Biochemist: The target is mitomycin resistance protein: MSSPDRRDDTTGQTDLLELANVGPAVARHLARVGITRTGQLAGLDPVELYDRLCALDGRRYDPCLLDTFMSAVEQADGGPARPWWDYTAGRKRLLSERVR

The starting design is an antibody Fv: VH: EVQLQESGPSLVKPSQTLSLTCSVTGDRITRGRWSWIRKFPGNKLEYMGYISFTGSTYYHPSLKSRISITRDTSKNQHYLQLSSVTTEDTATYYCANGNFVYWGEGTLVTVSA VL: DIVLTQSPATLSVTPGDSVSLSCRASQSVSNRLHWYQQKSHESPRLLIKYASMRISGIPSRFSGSGSGTDFTLSINSVETEDFGMYFCQQRTFGSTTFGGGTKLEIK

Computed backbone of the complex, before any changes:
Amino acid sequence: MSSPDRRDDTTGQTDLLELANVGPAVARHLARVGITRTGQLAGLDPVELYDRLCALDGRRYDPCLLDTFMSAVEQADGGPARPWWDYTAGRKRLLSERVR
Amino acid sequence: EVQLQESGPSLVKPSQTLSLTCSVTGDRITRGRWSWIRKFPGNKLEYMGYISFTGSTYYHPSLKSRISITRDTSKNQHYLQLSSVTTEDTATYYCANGNFVYWGEGTLVTVSA
Amino acid sequence: DIVLTQSPATLSVTPGDSVSLSCRASQSVSNRLHWYQQKSHESPRLLIKYASMRISGIPSRFSGSGSGTDFTLSINSVETEDFGMYFCQQRTFGSTTFGGGTKLEIK
Repeated sequence: MSSPDRRDDTTGQTDLLELANVGPAVARHLARVGITRTGQLAGLDPVELYDRLCALDGRRYDPCLLDTFMSAVEQADGGPARPWWDYTAGRKRLLSERVR
Repeated sequence: EVQLQESGPSLVKPSQTLSLTCSVTGDRITRGRWSWIRKFPGNKLEYMGYISFTGSTYYHPSLKSRISITRDTSKNQHYLQLSSVTTEDTATYYCANGNFVYWGEGTLVTVSA
Repeated sequence: DIVLTQSPATLSVTPGDSVSLSCRASQSVSNRLHWYQQKSHESPRLLIKYASMRISGIPSRFSGSGSGTDFTLSINSVETEDFGMYFCQQRTFGSTTFGGGTKLEIK
């Protein structure tokens, strides 16, 4: 991801690309589930976003996409920029504790 | 509805460890982040730190040597420990969720000999 | 360490007045600036997230603006229930700090 000196003059999709682990493909996935600005991510459940995307497409995406969503939500809440693979253990625990 | 409630002693002696519990209902502490904030006399707020759903912690640098935030996921509780307290640690202590929409009621802790 | 400076420290007004509260950051926080209200004997209440996004249930007389280092909370036609403390907060990449607060009081 490039980090030019230009200022973002809107709150559109470009501020999602400022998040670590969020490139154009992830930003497109987020847009398809209604997320076009970083402020909309704050406080959301990343598992619900992932499930919504999977339901939209009738398939299961690679679980690493959920790790990326977890990273994006944490950054939107003011947390650190960490590699997406730091979230894998937490993802597995969350999924094992869900009530179905 | 998410609800948070702080509990612990209201009076702590200098040099002791302040220990508080945040009990959470309506959500699981294995999601998101869970924070501690305190308000000093004179209405100044200080962010103290968080524990994340992964168990990772962040502590404000001014408290780093004295603070510990832990959790018990089976009780859906998270805990604040602040060691070596002085009268300057007298404050109302709050817990809050990661986006700060839900806060506990706050508990006043007085540090006095 | 990002310092948030709120001004004025106290703002005395009559109900019906419109007011603006300032928060200035020591370095850019982009749009990651949030506003809280705290009335006597209550917990802080989030009003505005991400500079301008009003939280559900907050009256439309509250609005926020700004970006970078200079932010404003506006209250259009203050009501008696609005008196109390107002805090700004930044949350950027592992850093969370609050401003010193502005007290909104009845003249």

How does it sit?

Structural biologist: The structures and changes in binding are all computed, not measured, and numbering is sequential along each chain. The light chain hydrogen-bonds to the target's backbone at G39 and along Q75 to G79, where a helix runs into a loop. Heavy R31 forms a salt bridge with target D45, and heavy F53 rests against target M70, Y87, G90 and L94. I'll compare each mutant with the parent, meaning the best design so far.

Biochemist: Light R32, in CDR-L1, hydrogen-bonds to the backbone of target Q75. How does R32Q alter the interaction?

Structural biologist: The predicted interaction is greatly diminished, and the mutant has no reliable pose. Glutamine can donate hydrogen bonds, but it is shorter and uncharged, so it may not reproduce that contact.

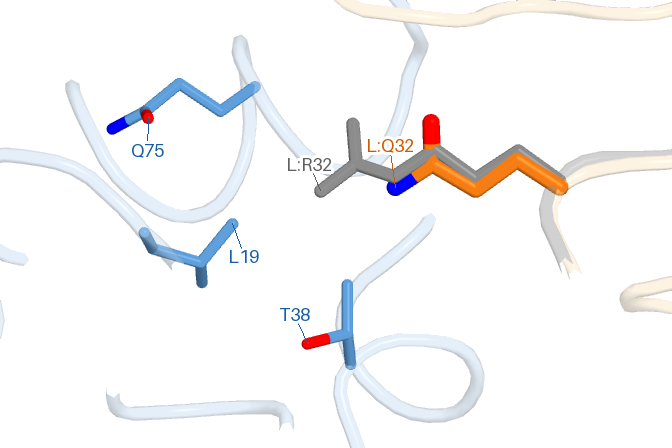
Light R32Q overlaid on the parent's pose near target L19, T38 and Q75, with the old side chain gray, the new one orange and target residues blue. In every panel, a dashed line is a polar contact in that particular model; the text goes by what most predictions agree on, which may be fewer bonds.

Biochemist: With light R32W replacing that same bond to Q75, how does the mutant compare?

Structural biologist: It is predicted to bind far worse than the parent, again without a trustworthy pose. A rigid, neutral ring is probably a poor substitute for arginine's flexible reach.

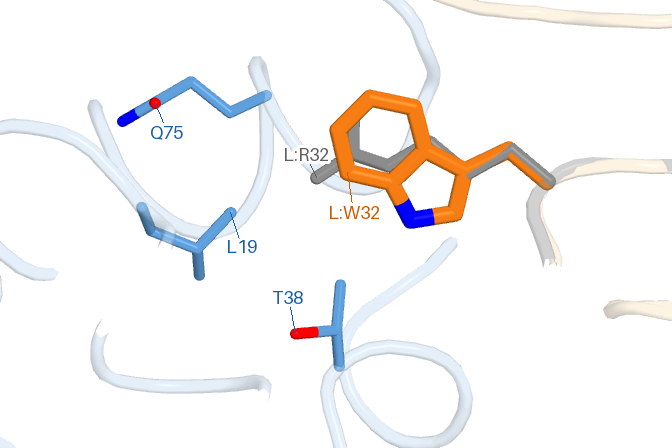
Light R32W overlaid on the parent's pose near target L19, T38 and Q75.

Biochemist: Light M53, in CDR-L2, lies against target R37 and G39. Is M53Q beneficial?

Structural biologist: No, it is predicted to be detrimental. The pose is too uncertain to read, but a polar amide may suit that surface less than methionine's nonpolar chain.

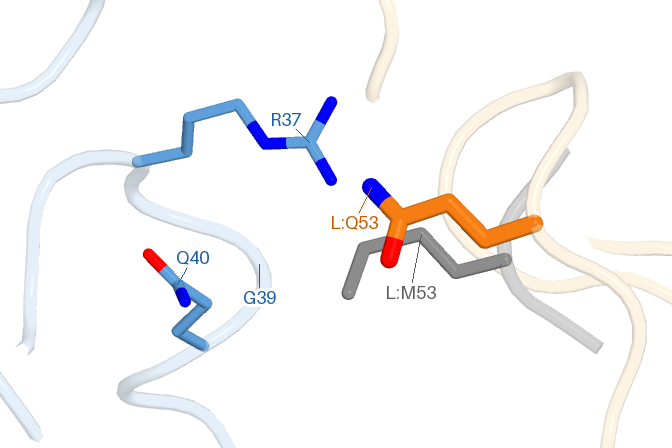
Light M53Q near target R37, G39 and Q40.

Biochemist: Light F93, in CDR-L3, only grazes target E18, Q75 and G78 to P80. Could F93S cost some grip?

Structural biologist: No, the predicted grip tightens, and this becomes the parent. Serine still brushes target G78 to P80. The ring contributed little packing, and a small polar residue may fit more easily beside that loop.

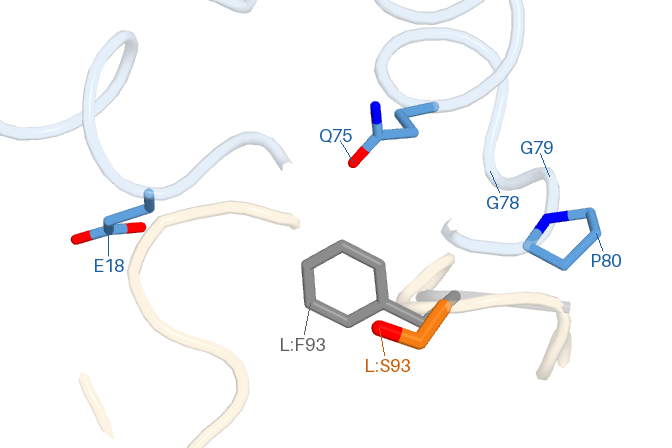
Light F93S near target E18, Q75 and G78 to P80.

Biochemist: Heavy N99, in CDR-H3, sits against target A42 and G43. Is N99G harmful or helpful?

Structural biologist: Helpful in the model, so it carries forward. Glycine only skims target G43 and D77. The contacts don't explain the gain, though removing the side chain might relieve crowding.

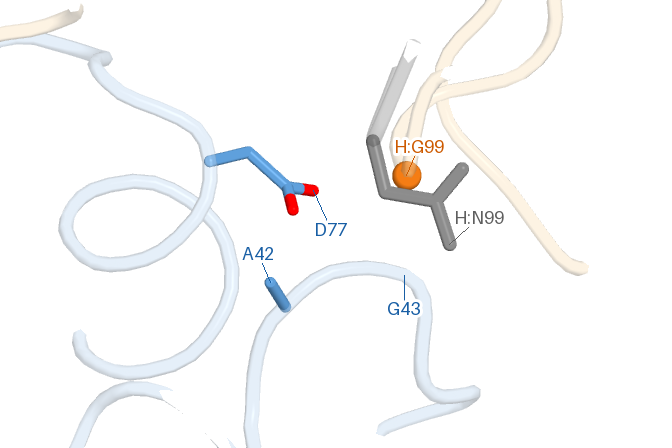
Heavy N99G near target A42, G43 and D77.

Biochemist: Back to light R32 and its bond to target Q75. What does R32N do to the interaction?

Structural biologist: It sharply weakens the predicted interaction and leaves the pose unresolved. Asparagine is shorter even than glutamine, so polarity alone seems insufficient.

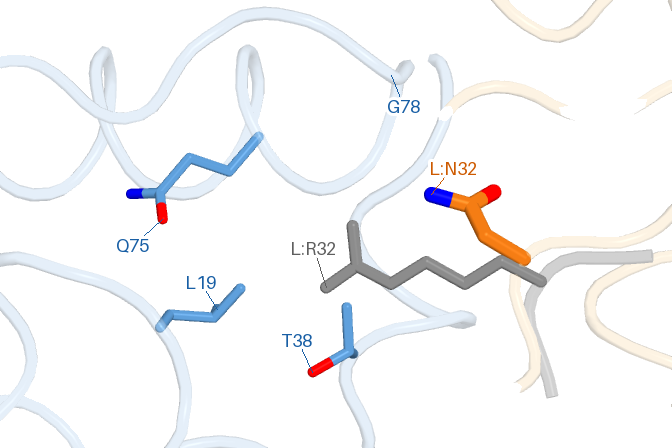
Light R32N near target L19, T38, Q75 and G78.

Biochemist: And light R32I, which puts a branched hydrocarbon in place of that hydrogen-bond donor?

Structural biologist: It is expected to bind far worse than the parent, with no dependable pose. Every replacement tried loses arginine's reach and charge together, so either could be what matters.

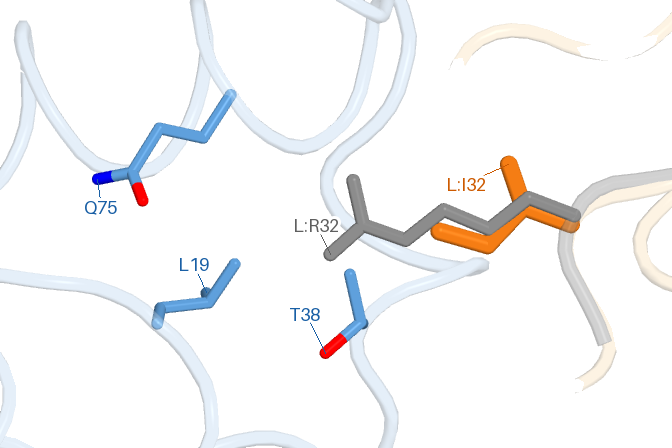
Light R32I overlaid on the parent's pose near target L19, T38 and Q75.

Biochemist: Light Y50, in CDR-L2, covers target T38 and G39 and hydrogen-bonds to the backbone of A76. Does Y50S benefit binding?

Structural biologist: No, the prediction is worse. Serine keeps only the G39 contact, probably being too short to bridge both stretches. Neighbors shift too: light K49 trades its backbone bond from target G39 to Q40, and heavy R33 loses its bond to target D77.

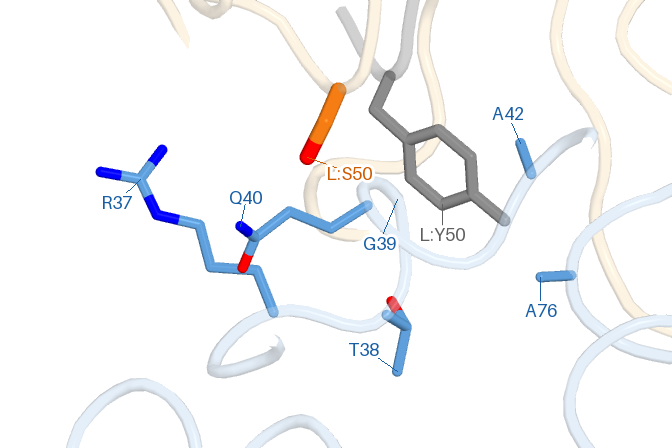
Light Y50S near target T38, G39, Q40 and A76.

Biochemist: In this parent, heavy R31, in CDR-H1, lies near target R98, a like charge. Could R31Y loosen the grip?

Structural biologist: Yes, the modelled grip loosens, although tyrosine removes that repulsion and settles against target D45 and L94. Arginine's ability to pair with D45, seen in the starting design, may be worth more.

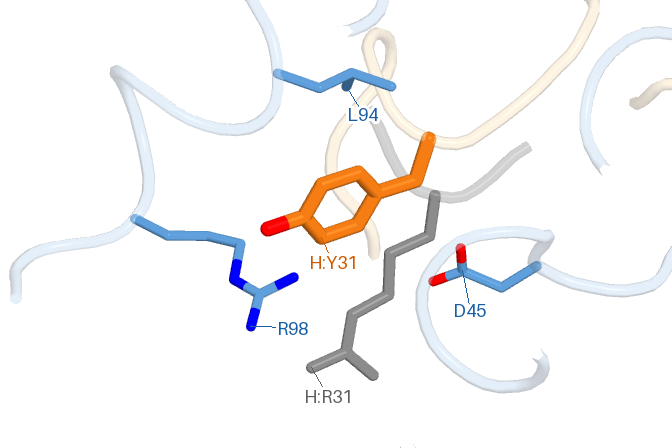
Heavy R31Y near target D45, L94 and R98.

Biochemist: Heavy T54, in CDR-H2, rests on target G90. Does T54M harm or help?

Structural biologist: It is predicted to harm. Methionine reaches target Y87, and its backbone hydrogen-bonds to target R93, but the G90 contact goes. Compact threonine may fit better where glycine leaves the helix surface flat.

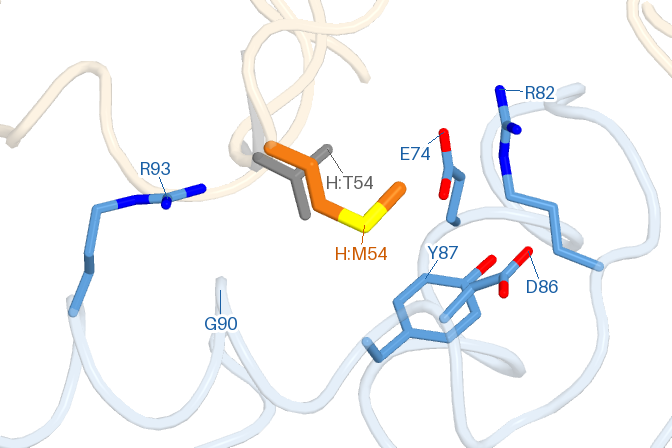
Heavy T54M near target Y87, G90 and R93, with the parent overlaid on the mutant's pose.

Biochemist: Next door, heavy F53 now contacts target P46 and M70. How does F53Y change things?

Structural biologist: The computed interaction is diminished. Tyrosine keeps both contacts, adds target L94 and hydrogen-bonds to M70's backbone. Perhaps that bond doesn't repay the cost of stripping water from a hydroxyl in a hydrophobic patch.

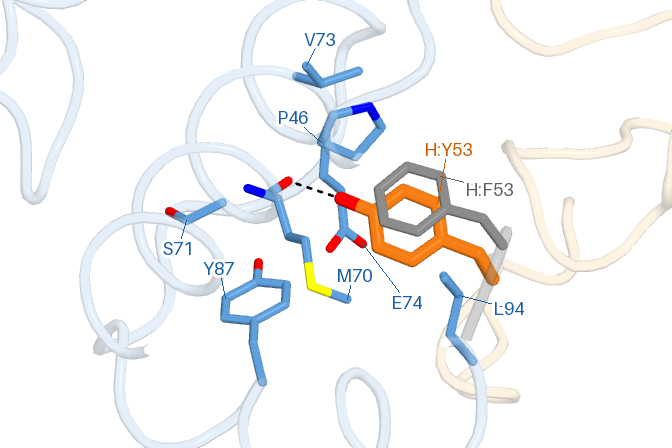
Heavy F53Y near target P46, M70 and L94.

Biochemist: Light S93 just brushes target G78 to P80. How does S93Y compare with the parent?

Structural biologist: Its predicted binding is far worse. Tyrosine makes the same faint contacts, while neighboring light G94 loses its backbone bond to target G79. Both aromatics trail serine here, suggesting that bulk disturbs the fit between the loops.

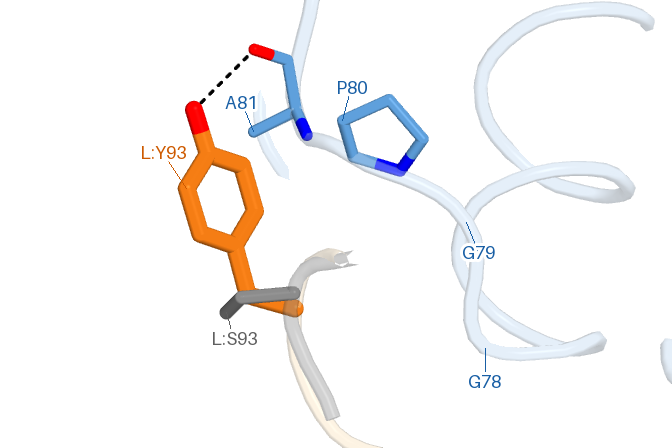
Light S93Y near target G78 to A81.

Biochemist: Heavy G32, in CDR-H1, has no consistent contact with the target. Is G32R beneficial?

Structural biologist: Yes, by prediction, and it becomes the parent. Arginine hydrogen-bonds to the backbone of target L44 and lies against D45, whose negative charge probably suits it. Heavy R31 also gains contact with target V47, and heavy F53 with V73 and E74, though some contacts disappear, including heavy Y50's bond to E74.

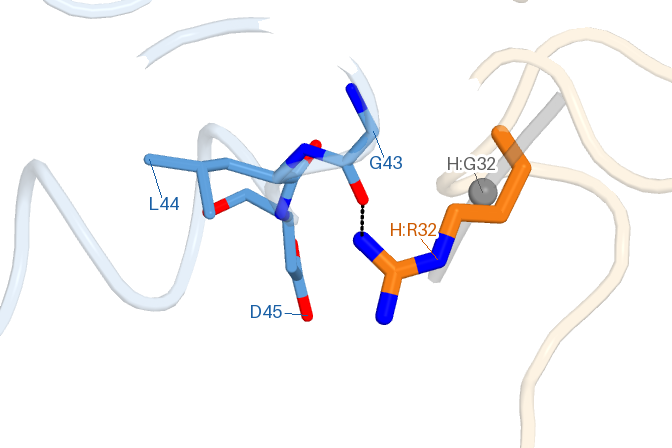
Heavy G32R near target G43, L44 and D45.

Biochemist: Heavy R33 leans on target D77 and hydrogen-bonds to its backbone. Could R33Q cost grip?

Structural biologist: No, the predicted grip tightens, so we keep it. Glutamine only grazes target E74 and D77, but heavy Y50 regains its bond to E74 and packs against E74 and G79. The smaller side chain may give that tyrosine room.

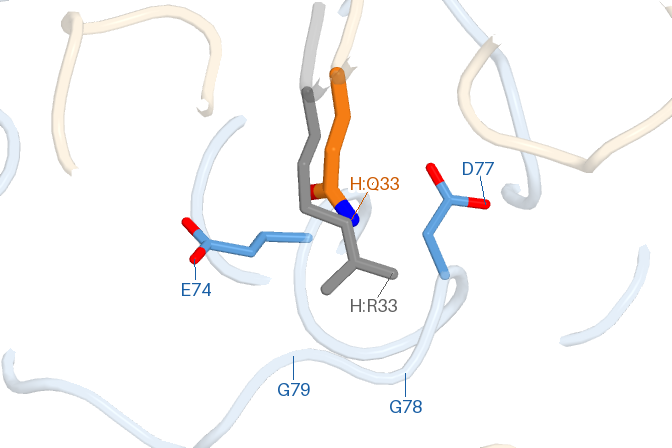
Heavy R33Q near target E74, D77, G78 and G79.

Biochemist: Heavy R28, also in CDR-H1, makes no lasting target contact. Is R28H harmful or helpful?

Structural biologist: Neither; it is predicted to be roughly neutral, so the parent stays. Histidine makes no lasting contact either, which fits a position outside the interface.

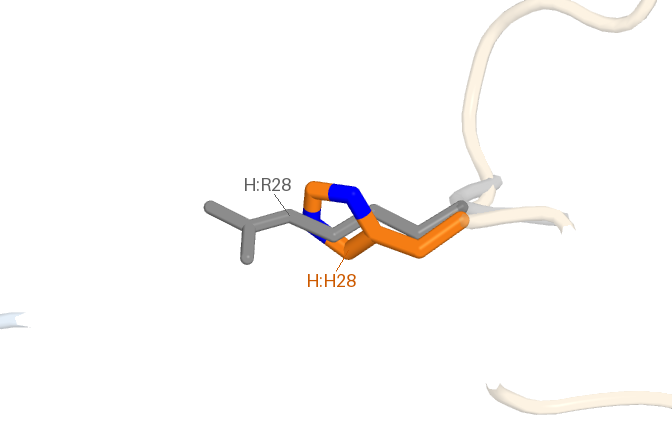
Heavy R28H, with no target residue close enough to draw.

Biochemist: Which design is best overall?

Structural biologist: The one combining light F93S with heavy N99G, G32R and R33Q: VH: EVQLQESGPSLVKPSQTLSLTCSVTGDRITRRQWSWIRKFPGNKLEYMGYISFTGSTYYHPSLKSRISITRDTSKNQHYLQLSSVTTEDTATYYCANGGFVYWGEGTLVTVSA VL: DIVLTQSPATLSVTPGDSVSLSCRASQSVSNRLHWYQQKSHESPRLLIKYASMRISGIPSRFSGSGSGTDFTLSINSVETEDFGMYFCQQRTSGSTTFGGGTKLEIK

It is predicted to bind far better than the starting design, with a confidently modelled interface.

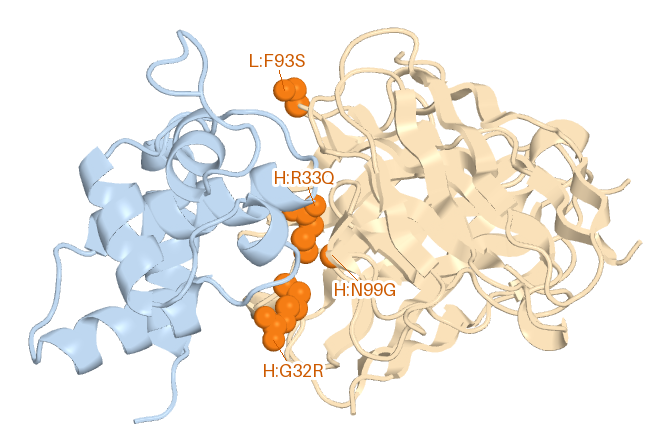
The final complex, with the target pale blue, the binder pale orange and side chains that differ from the start as orange spheres.

Biochemist: So what does this target want from a binder?

Structural biologist: The predictions favor hydrogen bonds to its backbone. Light R32 reaches target Q75, and light Y50 bonds to A76 while covering T38 and G39 beside nonpolar light M53. Light K49, R91 and G94 bond to target G39, D77 and G78 to G79 respectively, though no mutant tests them.

On the heavy chain, they favor arginines at 31 and 32 around target D45, with R31 forming the salt bridge and R32 now bonding to G43's backbone. They also favor phenylalanine at heavy 53 against target P46, M70 and V73, compact threonine at heavy 54 over G90, and glutamine at heavy 33, which may let heavy Y50 engage E74. Light 93 and heavy 99 do better small.

The predictions argue against replacing light R32, shrinking light Y50, putting an aromatic at light 93, or making light 53 or heavy 53 more polar. Extra contacts alone don't guarantee better predicted binding.